Side-chain swaps in an antibody Fv against a Microcystis pentapeptide repeat protein

This site on a pentapeptide repeat-containing protein from Microcystis posed a problem of mixed chemistry. It consisted mostly of loops, where tyrosines and leucines lay among asparagines, glycines and charged residues, so a binder had to cover nonpolar patches while satisfying the polar groups beside them.

The target sequence was: NGANLDGANLNRAYLNGANLNGADLNGANLYGAYLNGANLNGAVGLNPEQIKSACFWERAIHTQAKWDEDKQLWVAADREANQREIDKLKRDKNSDPPNPIDCTTK

The starting antibody Fv was: VH: EVQLVQSGAEVKKPGESLKISCKGSGYSFIMSSMGWVRQMPGKGLEWMGFILPILNQANYAPSFQGQVTISADKSISTAYLQWSSLKASDTAMYYCARISVKPPTLSFDSWGQGTLVTVSS VL: DIQMTQSPSSLSASVGDRVTITCRASQSDDDALAWYQQKPGKAPKLLIYAADKLESGVPSRFSGSGSGTDFTLTISSLQPEDFATYYCQQDEYPILTFGQGTKVEIK

In silico complex, binder last:
């Protein structure tokens, strides 16, 4: 929502469902942060390596978001467009973080 | 070291407003989400919602959406739970609890002592 | 909707007994399950996170196991201070759910 998070240490921050539209995330550390359902669209200075260092980034919203009144959460306005952005990030091996955190089941 | 200190017990009548507080110390209040948990007399624990102070954003469990307001004042490291019009069914113990992120898990690793709210005519 | 069912809802046991409490999730839990202990008049205390990881300061007689939908909290040799109510907790965004609790009483 327009927050200034430039250079912020968000290591392992709980950002599930957060609205980061307009927030300045330049140089922010997102290693191990939870991004499930987070609205990343319109975040400033957020690069693919930062995104991919977080947990559940594939379940975040990377394109235009809308508020779902029934579920009280953000959803992608166009689910297929959002999935295409996710797939693009997955294919971009140059943005893979060098020391990825394990965010899966043990 | 980590401490969550809640405001004292409240005795209220239906229709009255109320704002209870939870002050956090010993950790980075603004970077850690704070949850609120209700426990009705003789019942189990119910998650109500949480707030992430750095974003000033609250999320609510569906059954509590519109029933309470969760807020925080970063300058004094304090989270709040607020009712505009209390009901007798709001009688319960209310806990604040810090959310701990240890991927892939989420848990409540520190808890306040609780605030007992009694609403009776 | 995600539901957590604990079994049993209450039990009676003697000091020294092995106690087992189960928690069943309606949907698979990717090791996000936690266990809490609550004594009367006190706040809950975290015992186990990630289904089987012991929180710092918690006695080793407590252990957790399970995966998927079925999880177990075990107290290997019940002590007098262990008489309490135990809750499991699951986080499946956007829902965070506690089980209904299991009360452990002196026989």
């Amino acid at each position: 929502n327009g927050a200034n998070l430039d250079g912020a240490n968000l290591n392992r921050a709980y950002l599930n469902g957060a609205n980061l539209n307009g927030a300045d995330l330049n140089g922010a550390n997102l290693y191990g942060a939870y991004l499930n359902g987070a609205n990343l669209n319109g975040a400033v200075g957020l690069n693919p390596e930062q995104i991919k260092s977080a947990c559940f980034w594939e379940r975040a919203i990377h394109t235009q978001a809308k508020w779902d009144e029934d579920k009280q959460l953000w959803v992608a306005a166009d689910r297929e467009a959002n999935q295409r952005e996710i797939d693009k990030l997955k294919r971009d091996k140059n943005s893979d973080p060098p020391n990825p955190i394990d965010c899966t089941t043990k | 070291e980590v401490q969550l200190v809640q405001s004292g017990a409240e005795v209220k009548k239906p229709g009255e407003s109320l704002k209870i507080s939870c002050k956090g110390s010993g950790y980075s209040f603004i970077m850690s989400s704070m949850g609120w948990v209700r426990q009705m007399p003789g019942k189990g624990l119910e998650w109500m919602g949480f707030i992430l102070p750095i974003l000033n954003q609250a999320n609510y469990a569906p059954s509590f959406q519109g029933q309470v307001t969760i807020s925080a004042d970063k300058s004094i490291s304090t989270a709040y739970l607020q009712w505009s019009s209390l009901k007798a069914s709001d009688t319960a113990m209310y806990y604040c609890a810090r959310i701990s992120v240890k991927p892939p898990t989420l848990s409540f690793d520190s808890w306040g002592q609780g605030t007992l709210v009694t609403v009776s005519s | 909707d995600i539901q957590m069912t604990q079994s049993p809802s209450s039990l009676s046991a003697s000091v020294g007994d092995r106690v087992t409490i189960t928690c069943r999730a309606s949907q698979s839990d990717d090791d996000a399950l936690a266990w809490y202990q609550q004594k009367p008049g006190k706040a809950p205390k975290l015992l186990i996170y990630a289904a089987d990881k012991l929180e710092s300061g918690v006695p080793s007689r407590f252990s957790g196991s399970g995966s998927g939908t079925d999880f177990t909290l075990t107290i290997s040799s019940l002590q007098p201070e262990d008489f309490a109510t135990y809750y499991c907790q699951q986080d499946e965004y956007p829902i965070l759910t506690f089980g209904q609790g299991t009360k452990v009483e002196i026989k």

Residues were numbered sequentially along each chain, without an antibody numbering scheme. Each mutant was made from and compared with the template, the best design up to that point. All structures and outcomes were computed, and none was confirmed by experiment.

Per the predictions, heavy-chain N56S+V101G appeared to compromise binding severely. Heavy-chain N56 had made no steady contact, whereas V101 in CDR-H3 had rested against target R12, Y14 and Y34. The mutant could not be placed reliably. Glycine may have cost packing and loosened the loop, though neither swap was isolated.

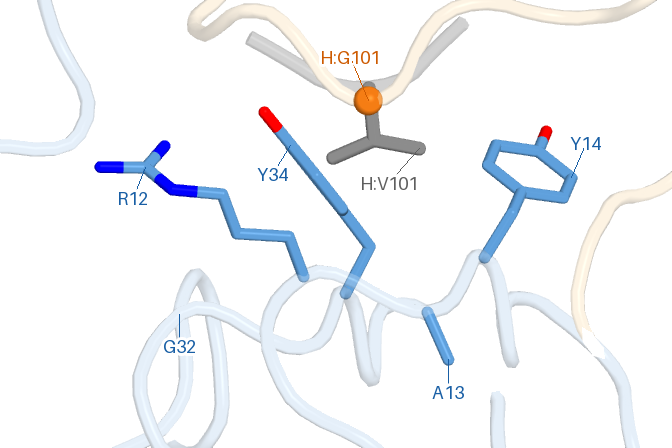
Heavy-chain V101G is shown near target R12, Y14 and Y34, with the old side chain gray, the new one orange and target residues blue. Only one of the repeated predictions is pictured each time, with dashes for its possible hydrogen bonds; the text follows the consensus of the predictions, so the two can differ.

Swapping in heavy-chain T105Y + light-chain D31R was predicted to leave a weaker binder. The backbone of heavy-chain T105 had hydrogen-bonded to target Y34, and light-chain D31 had grazed target T105 and K106. Neither replacement held a steady contact, and heavy-chain V101 lost target Y34, suggesting a disturbed CDR-H3.

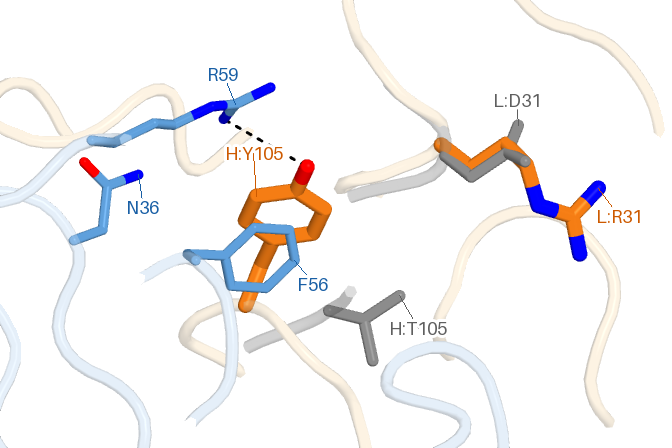
Heavy-chain T105Y + light-chain D31R are shown near target N36, F56 and R59, with the old binder laid onto the new pose.

After heavy-chain M31L+P103S, the modelled binder held the target far more loosely than the template did. Heavy-chain M31 in CDR-H1 had only brushed the surface, but P103 in CDR-H3 had nestled among target R12, G32, Y34, C55 and I101. No dependable pose emerged, perhaps because serine lacked proline's rigid, nonpolar ring.

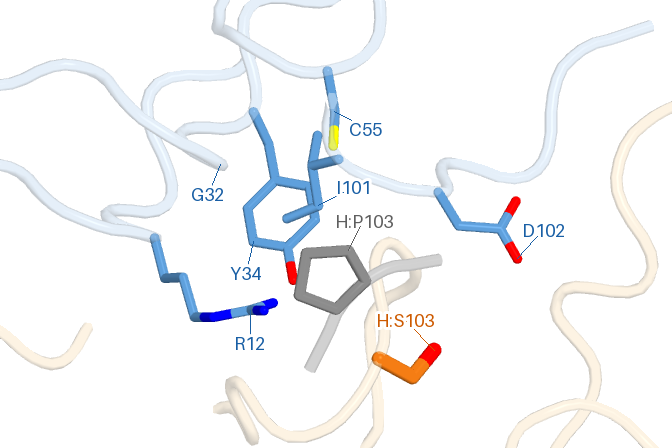
Heavy-chain P103S is shown among target R12, G32, Y34, C55 and I101.

In the heavy-chain P104Y + light-chain Y93F mutant, the predicted hold was much weaker. Heavy-chain P104 had lain against target C103 and T104, its backbone bonded to target Y34, while light-chain Y93 had covered target N16, G17, N36 and G37. The new complex was too uncertain to show whether losing the proline or the hydroxyl mattered more.

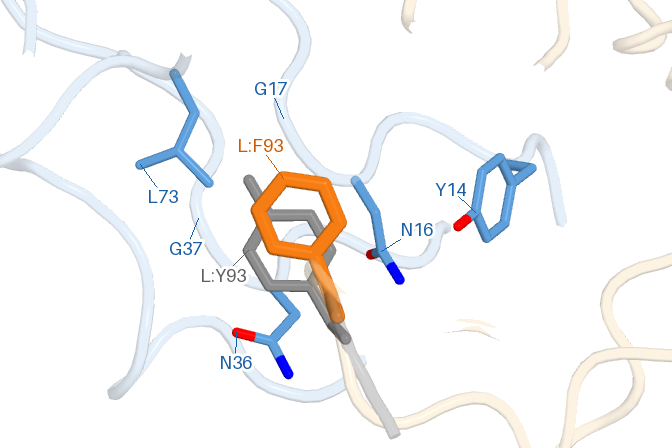
Light-chain Y93F is shown beside target N16, G17, N36 and G37.

Binding was computed for heavy-chain P103W + light-chain D31N, which hurt it. The tryptophan lay against target Y34, F56, C103 and T104 and formed backbone hydrogen bonds, while the asparagine found no steady partner. However, the pose shifted, heavy-chain P104 and T105 lost their bonds to target Y34, and heavy-chain K102 approached the like-charged target K106. These costs probably outweighed the new packing.

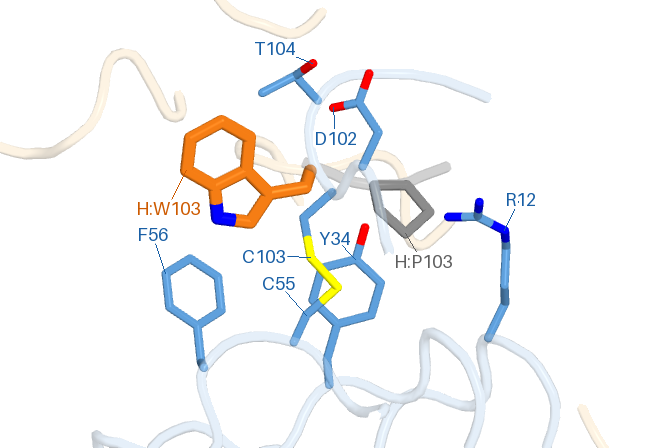
Heavy-chain P103W is shown with target Y34, F56, C103 and T104.

With heavy-chain I54R+L55A swapped in, the Fv ended up a far weaker predicted binder. These CDR-H2 residues had touched target L5 and L20, respectively, and no convincing pose remained without them. Introducing a charge and trimming a leucine plausibly spoiled this nonpolar pairing.

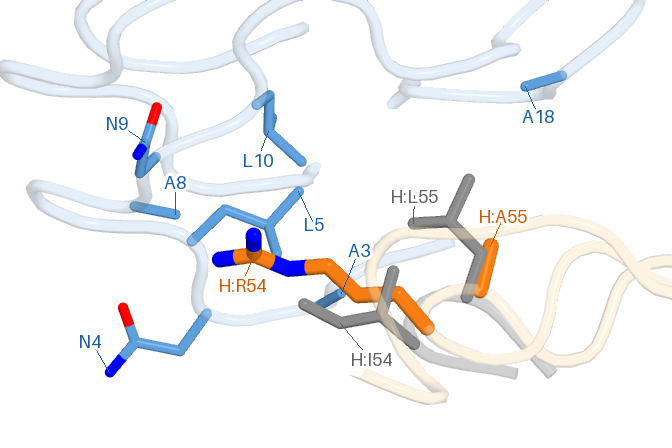
Heavy-chain I54R+L55A are shown on the template's pose near target A3, L5, L10 and A18.

Heavy-chain P103K + light-chain D30S appeared to compromise predicted binding badly. A flexible, charged lysine replaced the proline beside target R12 and Y34, while light-chain D30 had only skimmed target R59 and T105. The binder's position was unresolved. As every replacement of heavy-chain P103 had accompanied a loss, its ring seemed useful for shaping the loop.

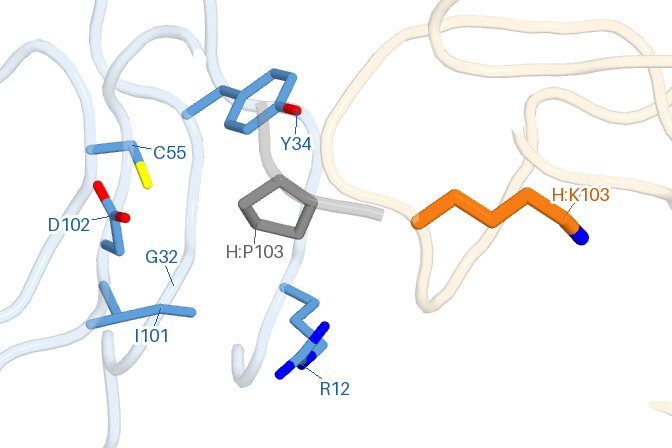
Heavy-chain P103K is shown on the template's pose near target R12, Y34 and D102.

Swapping in heavy-chain F50L + light-chain P94Y was predicted to give a stronger binder. In CDR-L3, proline had reached only target L73, whereas tyrosine also covered target N16 and G17 and hydrogen-bonded to the backbone of target Q72. The smaller heavy-chain L50 scarcely reached target Y14, but the pose shifted so that heavy-chain M31 and L52 engaged that residue as heavy-chain V101 left it. The new tyrosine's reach and the repacking may both have helped. This mutant became the template.

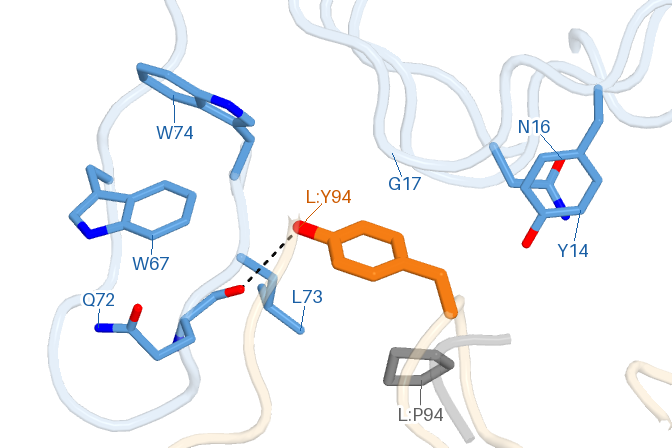
Light-chain P94Y is shown with target N16, G17, Q72 and L73.

After heavy-chain V101L+K102E, the modelled binder held on more tightly than the template. Heavy-chain K102 had lacked a steady partner, but glutamate formed a salt bridge with target K106, a plausible source of the gain. Heavy-chain L101 made a backbone hydrogen bond to target Y34, which valine had by then only grazed. Both swaps were carried forward.

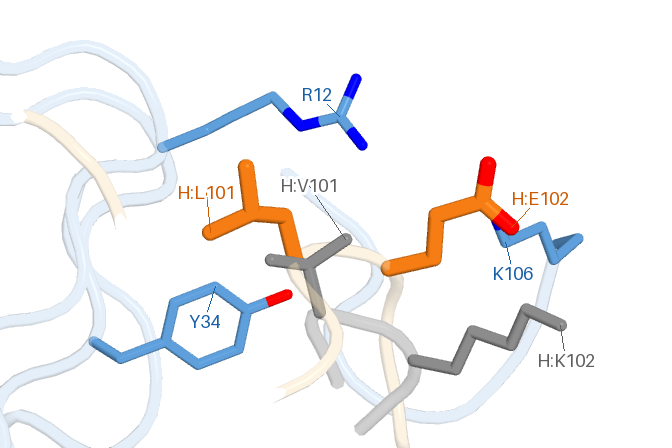
Heavy-chain V101L+K102E are shown with target R12, Y34 and K106.

In the heavy-chain S33M+I54L mutant, the computed hold was much weaker. Serine had sat against target Y14, and isoleucine against target L5 and L10. No reliable complex was obtained. Methionine may have crowded the tyrosine, or leucine's different branching may have fitted the nonpolar patch poorly.

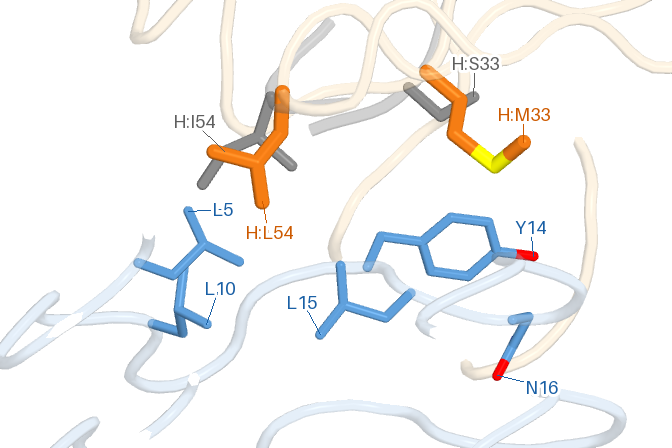
Heavy-chain S33M+I54L are shown near target L5, L10 and Y14.

Binding was modelled for heavy-chain Q57H+P104T, which hurt it greatly. Heavy-chain Q57 in CDR-H2 had hydrogen-bonded to the backbone of target G17 and N19, while the proline had lightly touched target C103 and T104. The mutant's placement was uncertain. Histidine possibly could not reproduce the amide's bonds, and threonine may have relaxed CDR-H3.

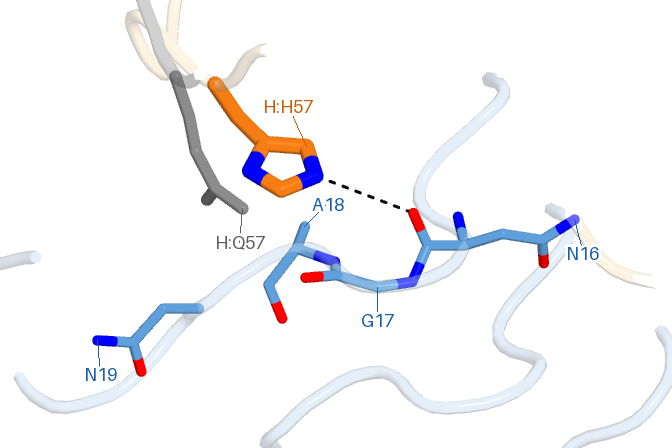
Heavy-chain Q57H is shown beside target G17, A18 and N19.

With heavy-chain L55V + light-chain Y93N, the Fv was predicted to bind much like the template, which was retained. Valine drew back from target A18 and L20, and asparagine from target N36. A new hydrogen bond from heavy-chain N59 to the backbone of target N16 may have offset the thinner packing.

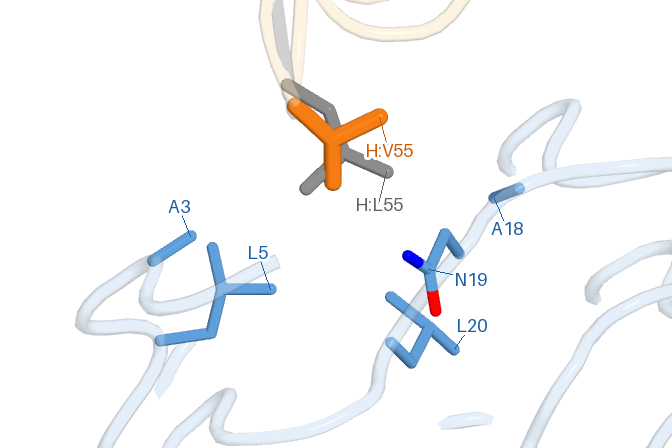
Heavy-chain L55V is shown near target A18 and L20.

Per the predictions, heavy-chain L50M+I54Y appeared to weaken binding sharply. Methionine still met target Y14, and tyrosine still met target L5 and L10. Heavy-chain E102 lost its packing against target K106, but the light chain gained contacts, leaving the size of the drop unexplained.

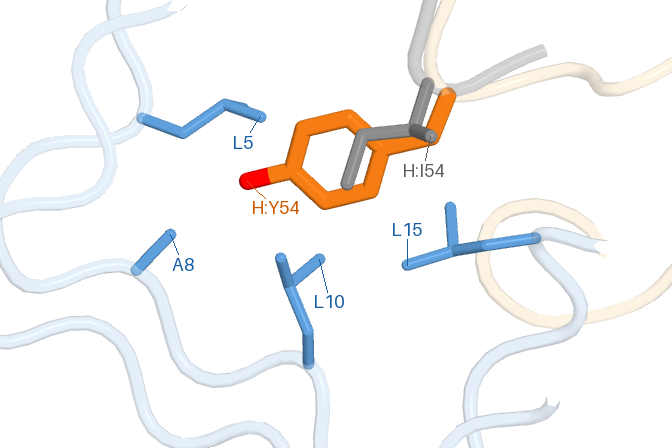
Heavy-chain I54Y is shown with target L5, L10 and L15.

Swapping in heavy-chain M31L+S33A left a stronger predicted binder, which became the template. Leucine kept methionine's packing against target L10 and A13 and its backbone bond to target Y14, while alanine met that tyrosine as serine had. The contacts explained little, although a small nonpolar side chain may have suited the aromatic ring better.

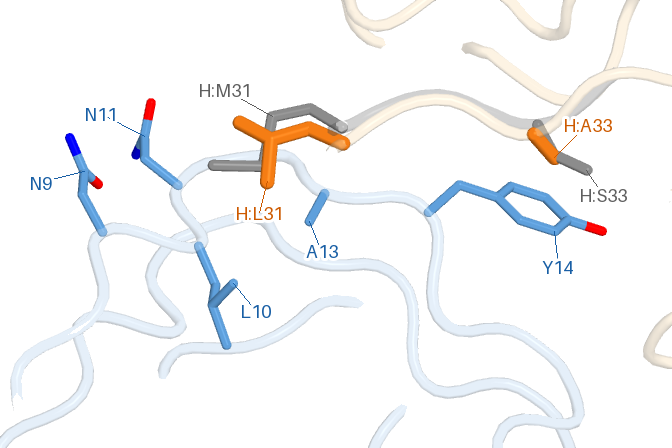
Heavy-chain M31L+S33A are shown with target L10, A13 and Y14.

After heavy-chain A33S+N59K, the modelled binder held on far more loosely. The restored serine still touched target Y14, but lysine lost asparagine's light contact with target N16 and G17. Nearby, heavy-chain Q57 lost its bond to target G17, and both it and heavy-chain L55 left target A18, suggesting a disturbed CDR-H2.

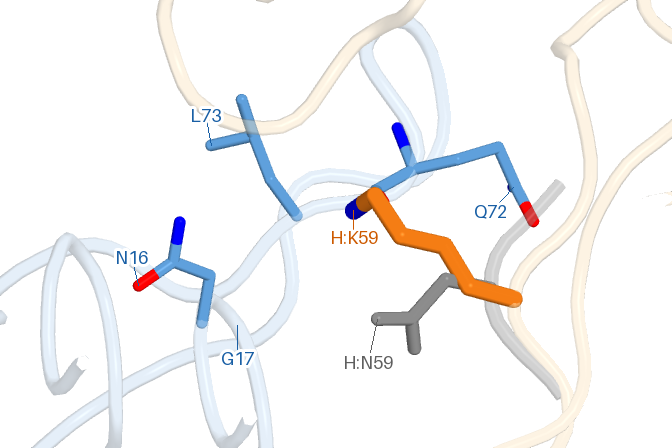
Heavy-chain N59K is shown near target N16, G17 and Q72.

In the heavy-chain Q57D + light-chain D29Q mutant, the predicted hold was much weaker. The hydrogen bonds from heavy-chain position 57 to the backbone of target G17 and N19 vanished, probably because aspartate was shorter and had no side-chain donor. Light-chain position 29 made no steady contact either way, and a new salt bridge between light-chain D30 and target R59 did not compensate.

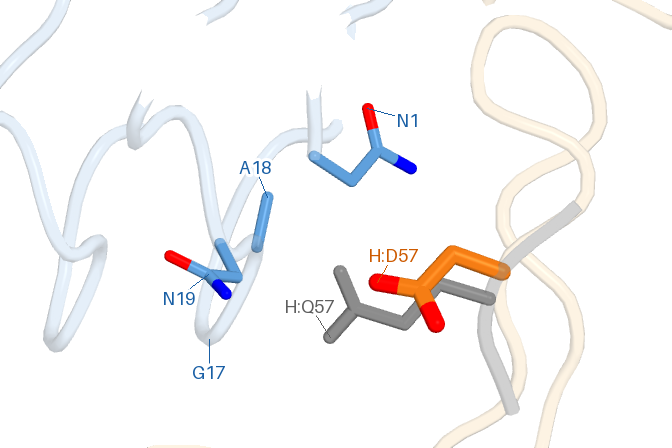
Heavy-chain Q57D is shown with target N1, G17, A18 and N19.

Binding was computed for heavy-chain I99M + light-chain Y93T, which neither clearly helped nor hurt it. Methionine preserved isoleucine's contact with target Y14, and threonine met target N36 where tyrosine had met target R59. Both positions seemed to tolerate some change, and the template stayed.

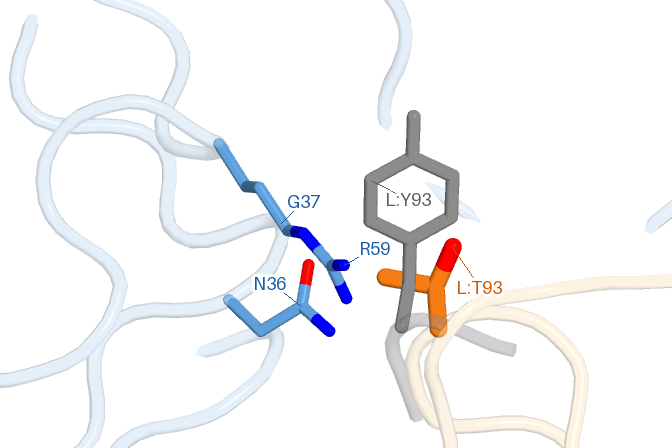
Light-chain Y93T is shown near target N36, G37 and R59.

With heavy-chain N59K+L106I swapped in, the Fv ended up a weaker predicted binder. Isoleucine kept leucine's contact with target Y14, while lysine only skimmed target N16, G17 and Q72. Heavy-chain Q57 again lost its bond to target G17, and CDR-H2 again left target A18. This repetition pointed to the lysine without isolating it.

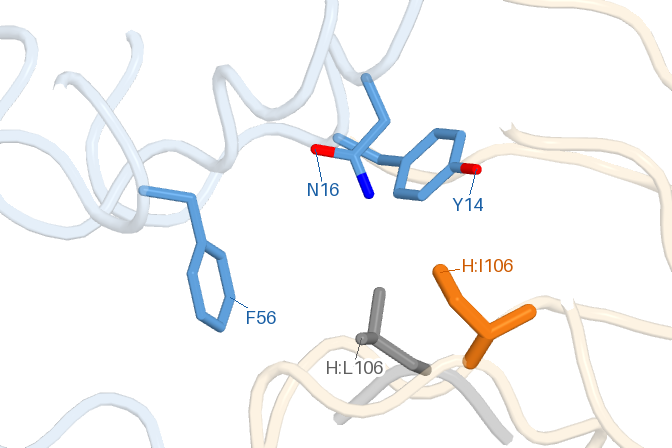
Heavy-chain L106I is shown with target Y14, N16 and F56.

The best design carried heavy-chain M31L+S33A+F50L+V101L+K102E and light-chain P94Y. It was predicted to bind far better than the starting Fv, with a confidently modelled interface.

Its sequence was: VH: EVQLVQSGAEVKKPGESLKISCKGSGYSFILSAMGWVRQMPGKGLEWMGLILPILNQANYAPSFQGQVTISADKSISTAYLQWSSLKASDTAMYYCARISLEPPTLSFDSWGQGTLVTVSS VL: DIQMTQSPSSLSASVGDRVTITCRASQSDDDALAWYQQKPGKAPKLLIYAADKLESGVPSRFSGSGSGTDFTLTISSLQPEDFATYYCQQDEYYILTFGQGTKVEIK

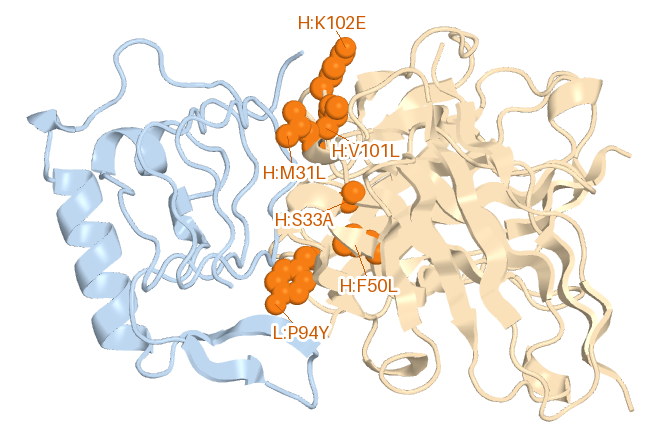
The final complex is shown with the target pale blue, the binder pale orange and side chains that differ from the start as orange spheres.

Overall, the predictions favored surrounding target Y14 with nonpolar heavy-chain residues: a small A33, together with L50, L52, I99 and L106. Heavy-chain L31, I54 and L55 covered the target's nearby leucines and alanines. The target's backbone suited long hydrogen-bonding side chains, namely heavy-chain Q57 at target G17 and N19, and light-chain Y94, finally bonded to target W74. An acidic residue at heavy-chain 102 seemed preferable to a basic one near target K106, although it arrived with heavy-chain L101 and its salt bridge was absent from the final contacts.

The predictions disfavored mutants that replaced heavy-chain I54, Q57, P103 or P104, or that put bulk at heavy-chain 33, lysine at 59 or glycine at 101. Because the swaps always came in pairs, each single-position preference remained an inference.